Nanobody variants against a replicative DNA helicase

The target is a replicative DNA helicase from Bacillota, possibly a single domain of it.

Target sequence: MQYTDAEAALIGGLISTYFFQPAVSASLKDAYSRVLEHLHQNALTSSDLQQIRKAVNFLMPMCQANRQTQRELMGVNARTTALLNGSR

Starting nanobody, numbered sequentially like the target: EVQLVESGGGVVQPGGSLRLSCAASGFSLRYDSMYWYRQAAGIERELIARIALRDRKYYVDSVKGRFTISRDNSENTMYLQMNSLRAEDTGLYYCAKLDYPRPSRDGDIWGQGTLVTVSS

Here is the predicted structure of the unmutated complex.
Amino acid sequence: MQYTDAEAALIGGLISTYFFQPAVSASLKDAYSRVLEHLHQNALTSSDLQQIRKAVNFLMPMCQANRQTQRELMGVNARTTALLNGSR
Amino acid sequence: EVQLVESGGGVVQPGGSLRLSCAASGFSLRYDSMYWYRQAAGIERELIARIALRDRKYYVDSVKGRFTISRDNSENTMYLQMNSLRAEDTGLYYCAKLDYPRPSRDGDIWGQGTLVTVSS
């Protein structure tokens, strides 16, 4: 019960691209650095999963003209929900 | 702004080595899929190597054992170590960021390329 390789790559690319720009606060960069490291180690926590959902929901409204990316992000959200429910 | 800048190309004799660099700005390359492509004159760009999440590495058969892709998170830089170079390795070498989610389908990010010439 984990993200597929494609889902993990999408999450990594999303976070590394949008949450490490200069305008992003140091504390937010630190939080997402931990998420990315846990993703890299295949050791995501429930807190990491909530952070991933926040990142996906940040990008989703901007991708309305890119249906493939929309479907991929929706898939990640569905997987994230399943993983959170399974960790209860 | 997301940018990629290649460097390290040059002229080398067959059997020689070069190390190419791809400096990234505007994003962290450690947790992304990153690519090296090359283009010989009159030919379409061809994939050479990919580094993916958890540093999984993929190479086309023509470069396996001779080329090594890597990245240094502290420098936000990807590398291509090229050993045992051959004349057919001559070409313009590009790094690329292709697999990230983005607002439009137009958004592949390429560097400008660095020229490698292998000649005797």
């Amino acid at each position: 019960m984990q993200y597929t390789d494609a889902e993990a790559a999408l999450i990594g690319g999303l976070i590394s691209t949008y949450f490490f720009q200069p305008a992003v606060s140091a504390s937010l960069k630190d939080a997402y650095s931990r998420v990315l490291e846990h993703l890299h180690q295949n050791a995501l926590t429930s807190s990491d999963l909530q952070q991933i959902r926040k990142a996906v929901n940040f990008l989703m409204p901007m991708c309305q003209a890119n249906r493939q990316t929309q479907r991929e992000l929706m898939g990640v959200n569905a997987r994230t929900t399943a993983l959170l429910n399974g960790s209860r | 702004e997301v940018q990629l800048v290649e460097s390290g190309g040059g002229v080398v004799q067959p059997g020689g080595s070069l190390r190419l660099s791809c400096a990234a700005s505007g994003f962290s390359l450690r947790y992304d899929s990153m690519y090296w492509y090359r283009q010989a004159a009159g030919i379409e760009r061809e994939l050479i190597a990919r580094i993916a999440l958890r540093d999984r590495k993929y190479y086309v058969d023509s470069v396996k054992g001779r080329f090594t892709i890597s990245r240094d998170n502290s420098e936000n830089t990807m590398y291509l170590q090229m050993n045992s170079l051959r004349a057919e390795d001559t070409g313009l070498y590009y790094c690329a960021k292709l697999d990230y989610p983005r607002p439009s389908r137009d958004g592949d990010i390429w560097g400008q390329g660095t020229l490698v010439t292998v000649s005797s």

All structures and binding outcomes described here are predicted by computation, not measured in a laboratory.

1. Problem: Where does Y31L, in the binder's CDR1 loop, stand relative to the starting design, our initial reference? Solution: Far behind it in predicted binding. The binder's Tyr31 rests against target Leu36 and His40 and hydrogen-bonds to target Glu37. Leucine remains hydrophobic but has neither the flat ring nor the hydroxyl, so it probably fits this helical surface poorly. The variant cannot be placed reliably on the target, and Tyr31 stays.

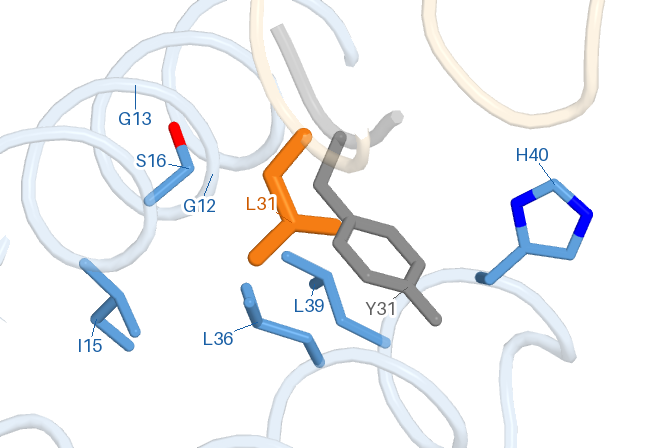
Y31L is overlaid on the reference pose near target Leu36 and His40, with the old side chain gray, the new one orange and target residues blue. Dashes in these pictures mark polar contacts in a single prediction; some don't hold up in repeat predictions, and the text doesn't count them.

2. Problem: Is binding diminished in the CDR1 variant R30L/Y31H? Solution: Yes, it is predicted to be greatly diminished. The binder's Arg30 only grazes target Glu37, so suspicion falls on the loss of Tyr31, whose packing the smaller, more polar histidine may not reproduce. With simultaneous replacements and no dependable pose, that remains an inference. Neither is kept.

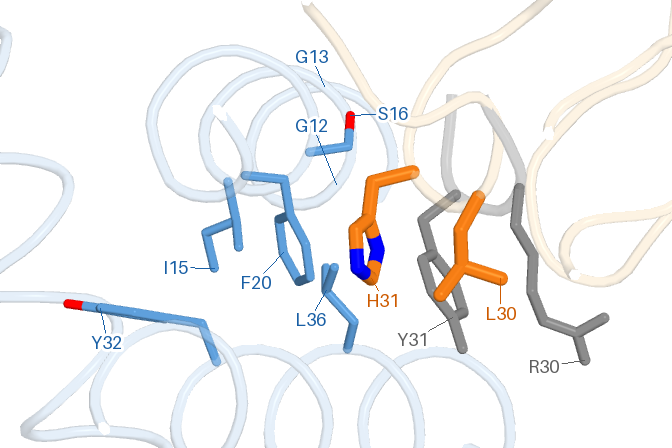
R30L/Y31H is overlaid on the reference pose near target Ser16, Phe20 and Leu36.

3. Problem: Would S28T, in CDR1, hurt the binder's grip on the target? Solution: No, predicted binding holds about steady. Like serine, threonine makes a backbone-to-backbone hydrogen bond with target Ser16 and lies against target Phe20. Another hydrogen bond to Ser16 gives way to packing, and the binder's Tyr31 gains packing against target Glu37. The exchange appears roughly even, and the reference keeps Ser28.

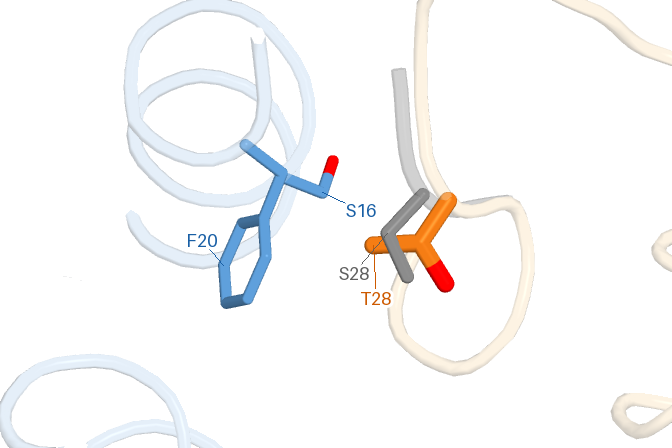
S28T is shown beside target Ser16 and Phe20.

4. Problem: Would ordering L53Y/S104M, in CDR2 and CDR3, give a better binder than the reference? Solution: No, a much worse one is predicted. The binder's Leu53 makes hydrophobic contact with target Ala8 and Leu39, while its Ser104 hardly reaches target Asn66. Tyrosine may bring an unwelcome hydroxyl to that nonpolar patch, or methionine may disturb CDR3. No trustworthy pose emerges to distinguish these possibilities, and both replacements are dropped.

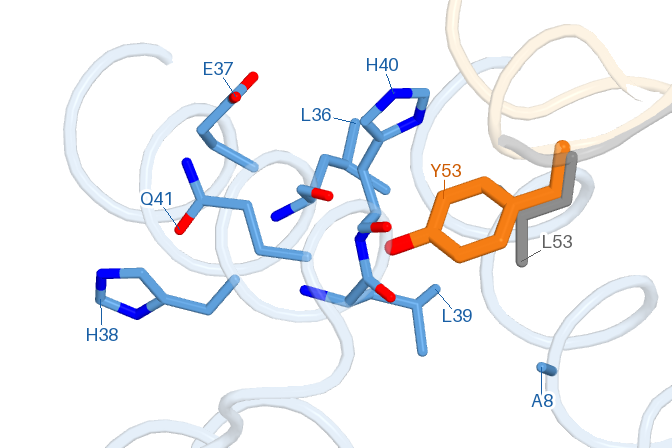
L53Y is overlaid on the reference pose near target Ala8, Leu39 and His40.

5. Problem: How does the CDR3 variant R102N compare with the reference? Solution: Its computed binding falls far behind. The binder's Arg102 has a backbone hydrogen bond to target Asn66, which asparagine could in principle preserve, yet the variant has no well-defined placement. The contacts do not explain the loss. Arg102 stays.

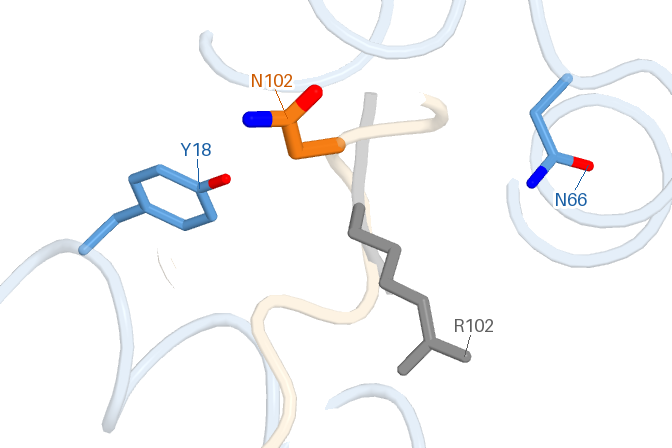
R102N is shown with target Tyr18 and Asn66.

6. Problem: Is binding diminished by F27Y/K97F, in CDR1 and CDR3? Solution: Yes, sharply, according to the prediction. The binder's Lys97 both packs against and hydrogen-bonds to target Thr17, whereas its Phe27 only brushes target Ser16 and Thr17. A phenylalanine side chain cannot donate a hydrogen bond as lysine does, which offers a plausible cause. The new pose is uncertain, however, and F27Y may contribute. The reference is unchanged.

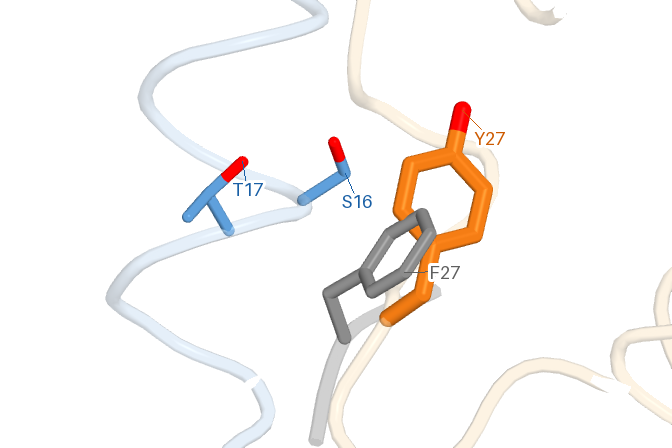
F27Y is overlaid on the reference pose beside target Ser16 and Thr17.

7. Problem: Would R30N/Y100L, in CDR1 and CDR3, hurt the binder's grip? Solution: Yes, it is expected to weaken binding severely. The binder's Tyr100 covers target Gly13 and Thr17. Glycine leaves a helix surface open to a flat ring, which branched leucine may imitate poorly. The variant has no reliable pose, and the effect of losing the binder's Arg30 cannot be separated out. Neither replacement goes forward.

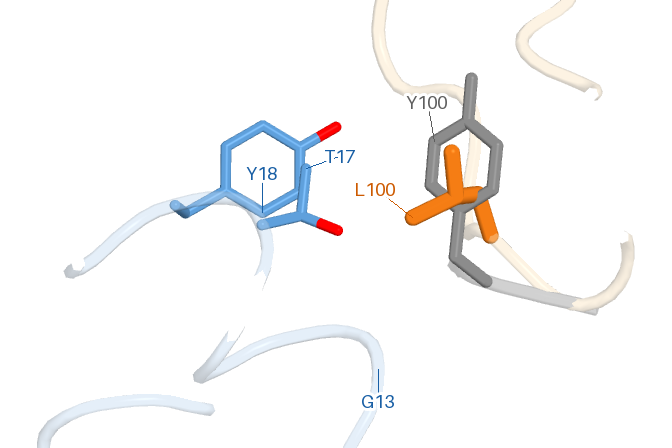
Y100L is shown with target Gly13, Thr17 and Tyr18.

8. Problem: Would choosing R54V/P101G, in CDR2 and CDR3, give a better binder? Solution: No, the prediction is a worse binder. The binder's Arg54 hydrogen-bonds to the backbone of target Leu39 and His40, and its Pro101 sits against target Leu10, Leu14 and Leu59. Valine lacks arginine's reach and polar tip, while glycine removes hydrophobic surface and loosens the loop. Either could explain why no clear pose emerges, and both are discarded.

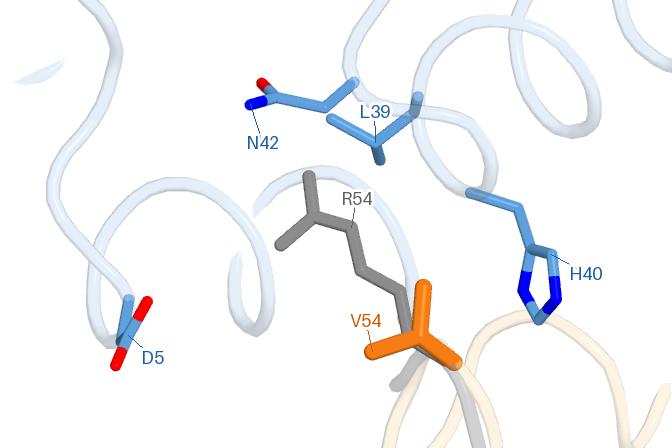
R54V is overlaid on the reference pose near target Leu39, His40 and Asn42.

9. Problem: Where does S28R/K97N, in CDR1 and CDR3, stand relative to the reference? Solution: Behind it in modelled binding. A long, charged arginine replaces the small serine beside target Ser16 and Phe20, and asparagine may be too short to reach target Thr17 as lysine does. The variant's placement is too uncertain to assign the loss to either, and the reference stands.

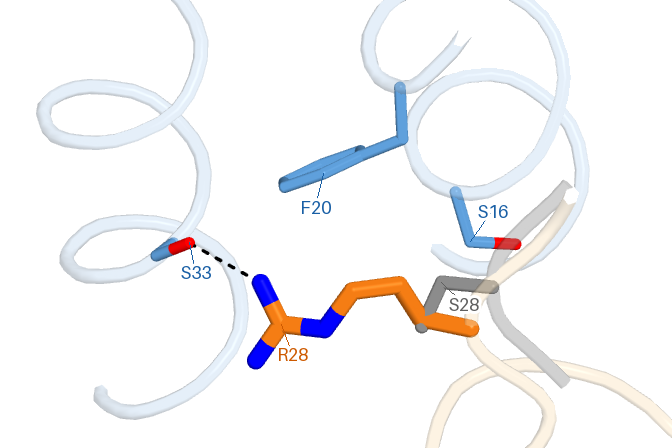
S28R is shown with target Ser16, Phe20 and Ser33.

10. Problem: Is binding diminished in S28I/L98R, which alters CDR1 and CDR3? Solution: No; it is predicted to be greatly enhanced. The binder's Leu98 has no consistent partner, but Arg98 hydrogen-bonds to target Thr69 and forms a salt bridge with target Glu72. Its Ile28 preserves the backbone pairing with target Ser16 while packing against that residue and target Phe20. Elsewhere, the binder's Arg30 gains contact with target His40 and its Tyr31 with target Gly12 and Gly13, although its Pro101 loses packing against target Leu10 and Leu14 and a hydrogen bond to target Tyr18. Charge pairing and added hydrophobic surface may both help. This variant becomes the reference.

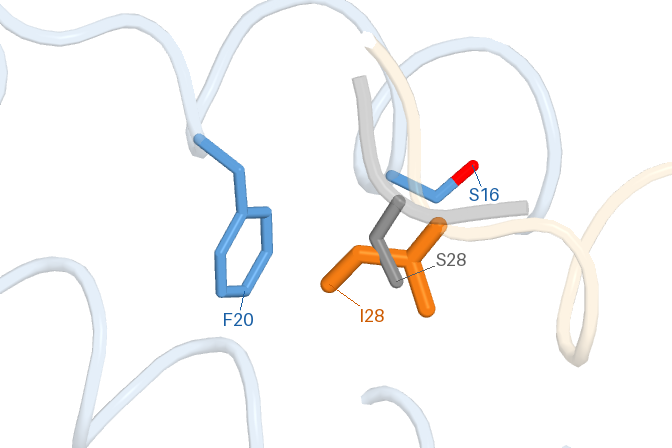
S28I is shown beside target Ser16 and Phe20.

11. Problem: Would Y31W/L53W, in CDR1 and CDR2, loosen the binder's grip? Solution: No, binding is expected to stay about the same. The binder's Trp31 covers the same target residues as tyrosine but lacks the hydrogen bond to target Glu37. Its Trp53 retains leucine's contacts and adds target Ala9. Meanwhile, binder Arg30 and Arg54 lose packing against target His40 and Asn42, respectively. There seems to be room for large rings, with no net benefit, so the reference is retained.

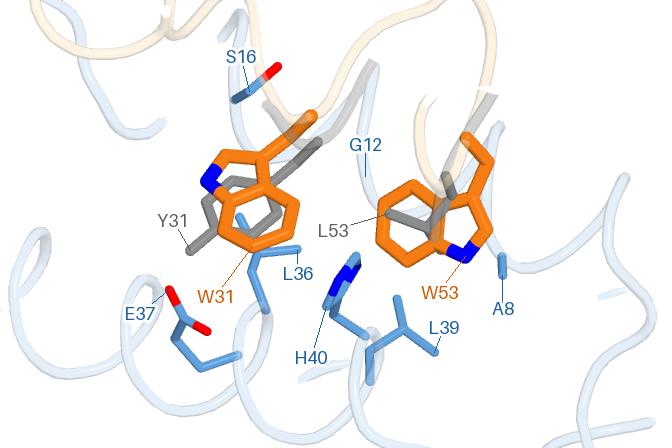
Y31W/L53W is shown with target Ala8, Leu36, Glu37 and His40.

12. Problem: Would ordering Y31R/R54H, in CDR1 and CDR2, yield a better binder? Solution: No, a far worse one is predicted. Arginine puts a flexible, charged chain where the binder's Tyr31 meets target Gly12 and Leu36, and histidine may not reach the target backbone as the binder's Arg54 does. Nearby target Glu37 is apparently not enough to make this pair favorable. No credible pose is available to check these ideas, and neither replacement is kept.

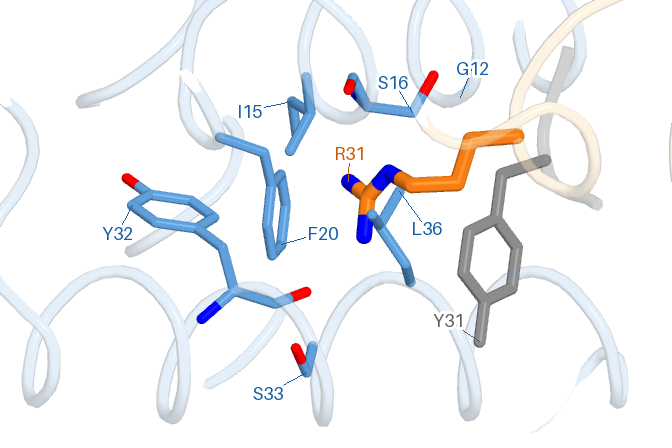
Y31R is overlaid on the reference pose near target Gly12, Ser16 and Leu36.

13. Problem: Where does Y100Q, in CDR3, rank against the reference? Solution: Far behind in predicted binding. In the current reference, the binder's Tyr100 lies against target Leu10, Gly13, Leu14 and Tyr18, with backbone hydrogen bonds to target Asn66 and Thr69. Glutamine merely skims target Leu10, Gly13 and Leu14. This lone replacement suggests that the largely hydrophobic patch needs a broad, nonpolar partner. It is not adopted.

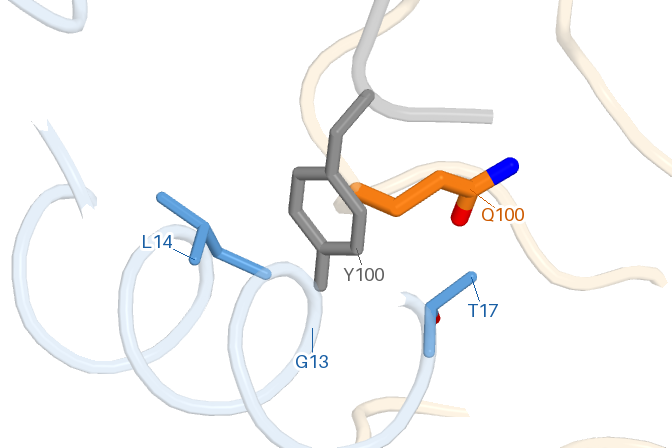
Y100Q is shown near target Gly13, Leu14 and Thr17, with the reference binder overlaid on the variant's pose.

14. Problem: Is binding diminished in the CDR1 variant S33T? Solution: No; computed binding is enhanced. Serine and threonine alike make only glancing contact with target Ala9, so the contacts do not account for the gain. Threonine's extra methyl group might steady the local structure, but that is conjecture. S33T joins S28I/L98R in the reference.

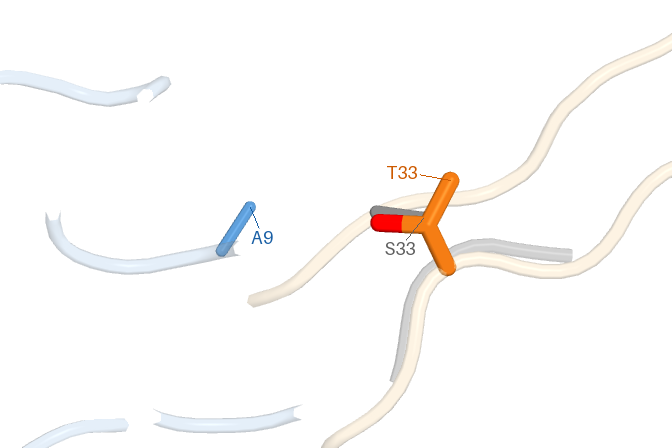
S33T is shown beside target Ala9.

15. Problem: Would Y31K/R56Y, in CDR1 and CDR2, hurt the binder's hold on the target? Solution: Yes, predicted binding is much weaker. Lysine removes the ring that spans target Gly12, Ser16, Leu36, Glu37 and His40, and neutral tyrosine cannot reproduce the salt bridge from binder Arg56 to target Asp5. The variant has no dependable pose. Round 1 makes the lost ring a likely contributor, though R56Y may matter too. Both are dropped.

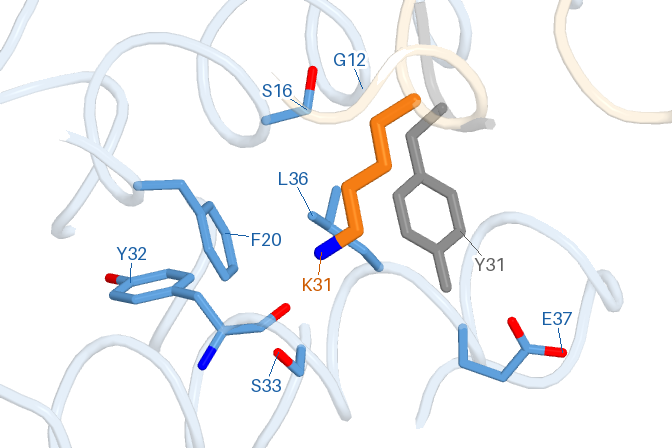
Y31K is overlaid on the reference pose near target Ser16, Leu36 and Glu37.

16. Problem: Would choosing D32P, in CDR1, give a better binder than the reference? Solution: No, it is modelled as a far worse binder. The binder's Asp32 sits against target Gly13, whereas proline only brushes target Gly13 and Ser16. Binder Tyr31 also loses target Gly12, and binder Arg98 loses its bonds to target Thr69 and Glu72, although binder Tyr100 gains target Thr17. Proline's restricted backbone may reshape CDR1 and shift how the whole nanobody sits. Asp32 stays.

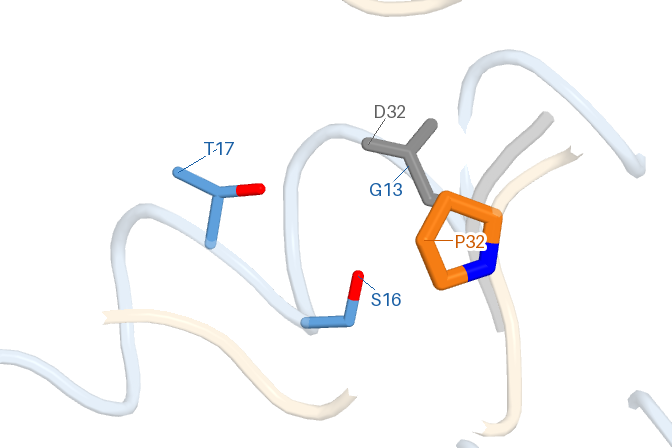
D32P is shown with target Gly13, Ser16 and Thr17.

17. Problem: Where does F27L/Y100R, in CDR1 and CDR3, stand relative to the reference? Solution: Far behind, by prediction. The binder's Phe27 now rests against target Thr17, and its Tyr100 against target Leu10, Gly13 and Leu14. Both rings are removed, and no convincing pose remains. A charge beside those leucines is probably costly, in keeping with round 13, but F27L could share the responsibility. The reference is unchanged.

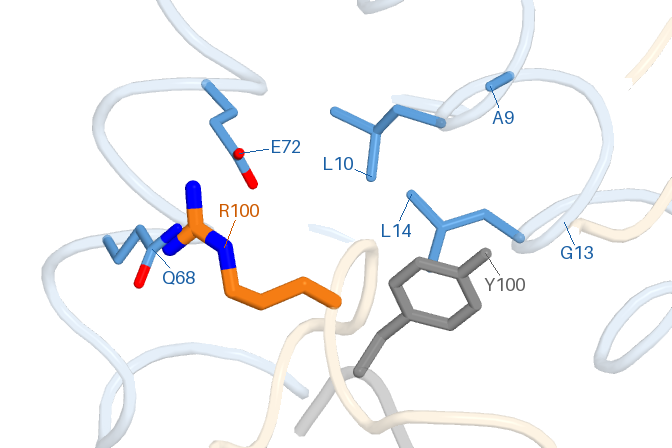
Y100R is overlaid on the reference pose near target Leu10, Gly13 and Leu14.

18. Problem: Is binding diminished in the CDR3 variant Y100F/P101F? Solution: No; it is predicted to be enhanced. The binder's Phe100 keeps tyrosine's packing and its backbone hydrogen bond to target Thr69, though not the one to target Asn66. Where the binder's Pro101 touches target Tyr18, Phe101 reaches target Leu14, Met62 and Cys63, nonpolar partners well suited to a phenyl ring. Binder Asp99 and Ser104 gain hydrogen bonds to target Asn66, and binder Pro103 meets target Ala65, while binder Gly26 loses a hydrogen bond to target Gln21. CDR3 seems better seated, with the credit belonging to the pair. Both enter the reference.

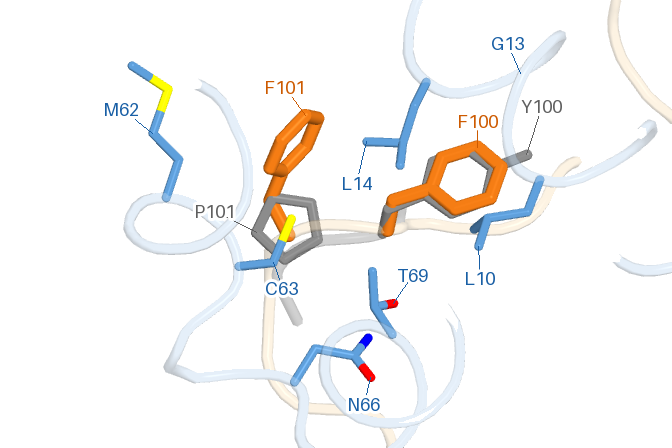
Y100F/P101F is shown with target Leu10, Leu14, Met62 and Cys63.

19. Problem: Would Y31F/R56N, in CDR1 and CDR2, hurt the binder's grip? Solution: No, modelled binding holds roughly steady. The binder's Phe31 still lies against target Leu36, Glu37 and His40. It gives up packing against target Gly12 and Ser16 and the hydrogen bond to Glu37, while binder Asn56 scarcely reaches target Asp5, ending that salt bridge. New backbone hydrogen bonds, from binder Phe31 to target Gly13 and binder Ile28 to target Ser16, may compensate. The ring appears to matter more than its hydroxyl. The reference is retained.

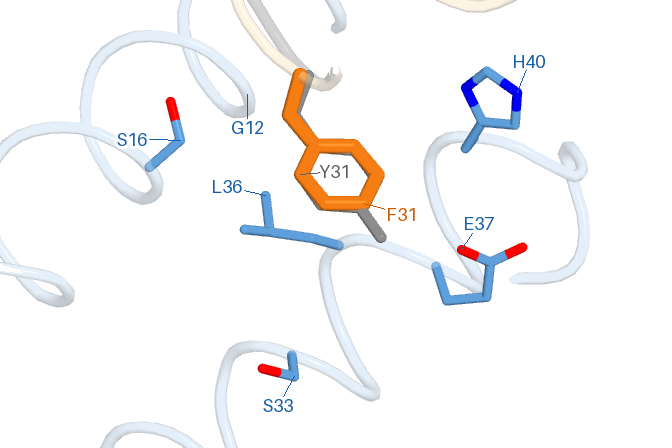
Y31F is shown with target Leu36, Glu37 and His40.

The best design in the series is the round 18 variant, which carries S28I/S33T/L98R/Y100F/P101F. It has a confidently modelled interface and is predicted to bind far better than the starting nanobody.

Final sequence: EVQLVESGGGVVQPGGSLRLSCAASGFILRYDTMYWYRQAAGIERELIARIALRDRKYYVDSVKGRFTISRDNSENTMYLQMNSLRAEDTGLYYCAKRDFFRPSRDGDIWGQGTLVTVSS

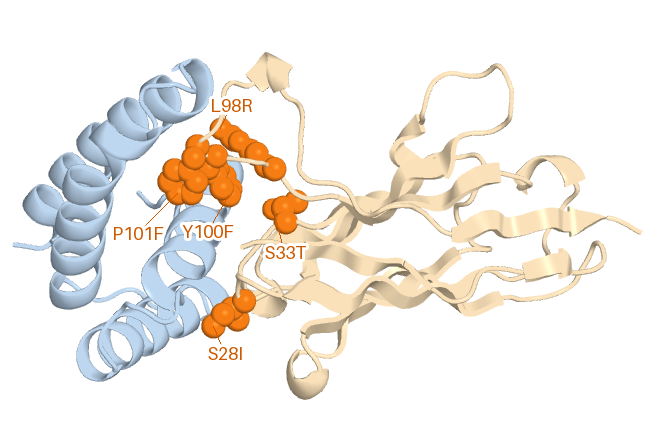
The final complex shows the target in pale blue and the binder in pale orange, with side chains that differ from the start as orange spheres.

Against this target, the predictions favor aromatic rings laid over its helices. Binder position 31, facing target Leu36 and His40, does well with tyrosine and accepts phenylalanine or tryptophan in the combinations tried. Position 100 favors tyrosine or phenylalanine over target Leu10, Gly13 and Leu14, and binder Phe101, introduced with Phe100, extends that packing to target Met62 and Cys63. Hydrophobic side chains also suit binder position 28, beside target Phe20, and position 53, beside target Ala8 and Leu39.

Around this core, the favored design has long polar side chains: Arg98 reaches target Thr69 and Glu72, and Arg54 bonds to the backbone of target Leu39 and His40. The salt bridge from binder Arg56 to target Asp5 looks more dispensable. The predictions also prefer binder Thr33 to serine and Arg102 to asparagine, for reasons the contacts leave open. They argue against proline at binder position 32, against aliphatic, charged or smaller polar residues at 31 and 100, and, on the evidence of paired replacements only, against giving up binder Lys97.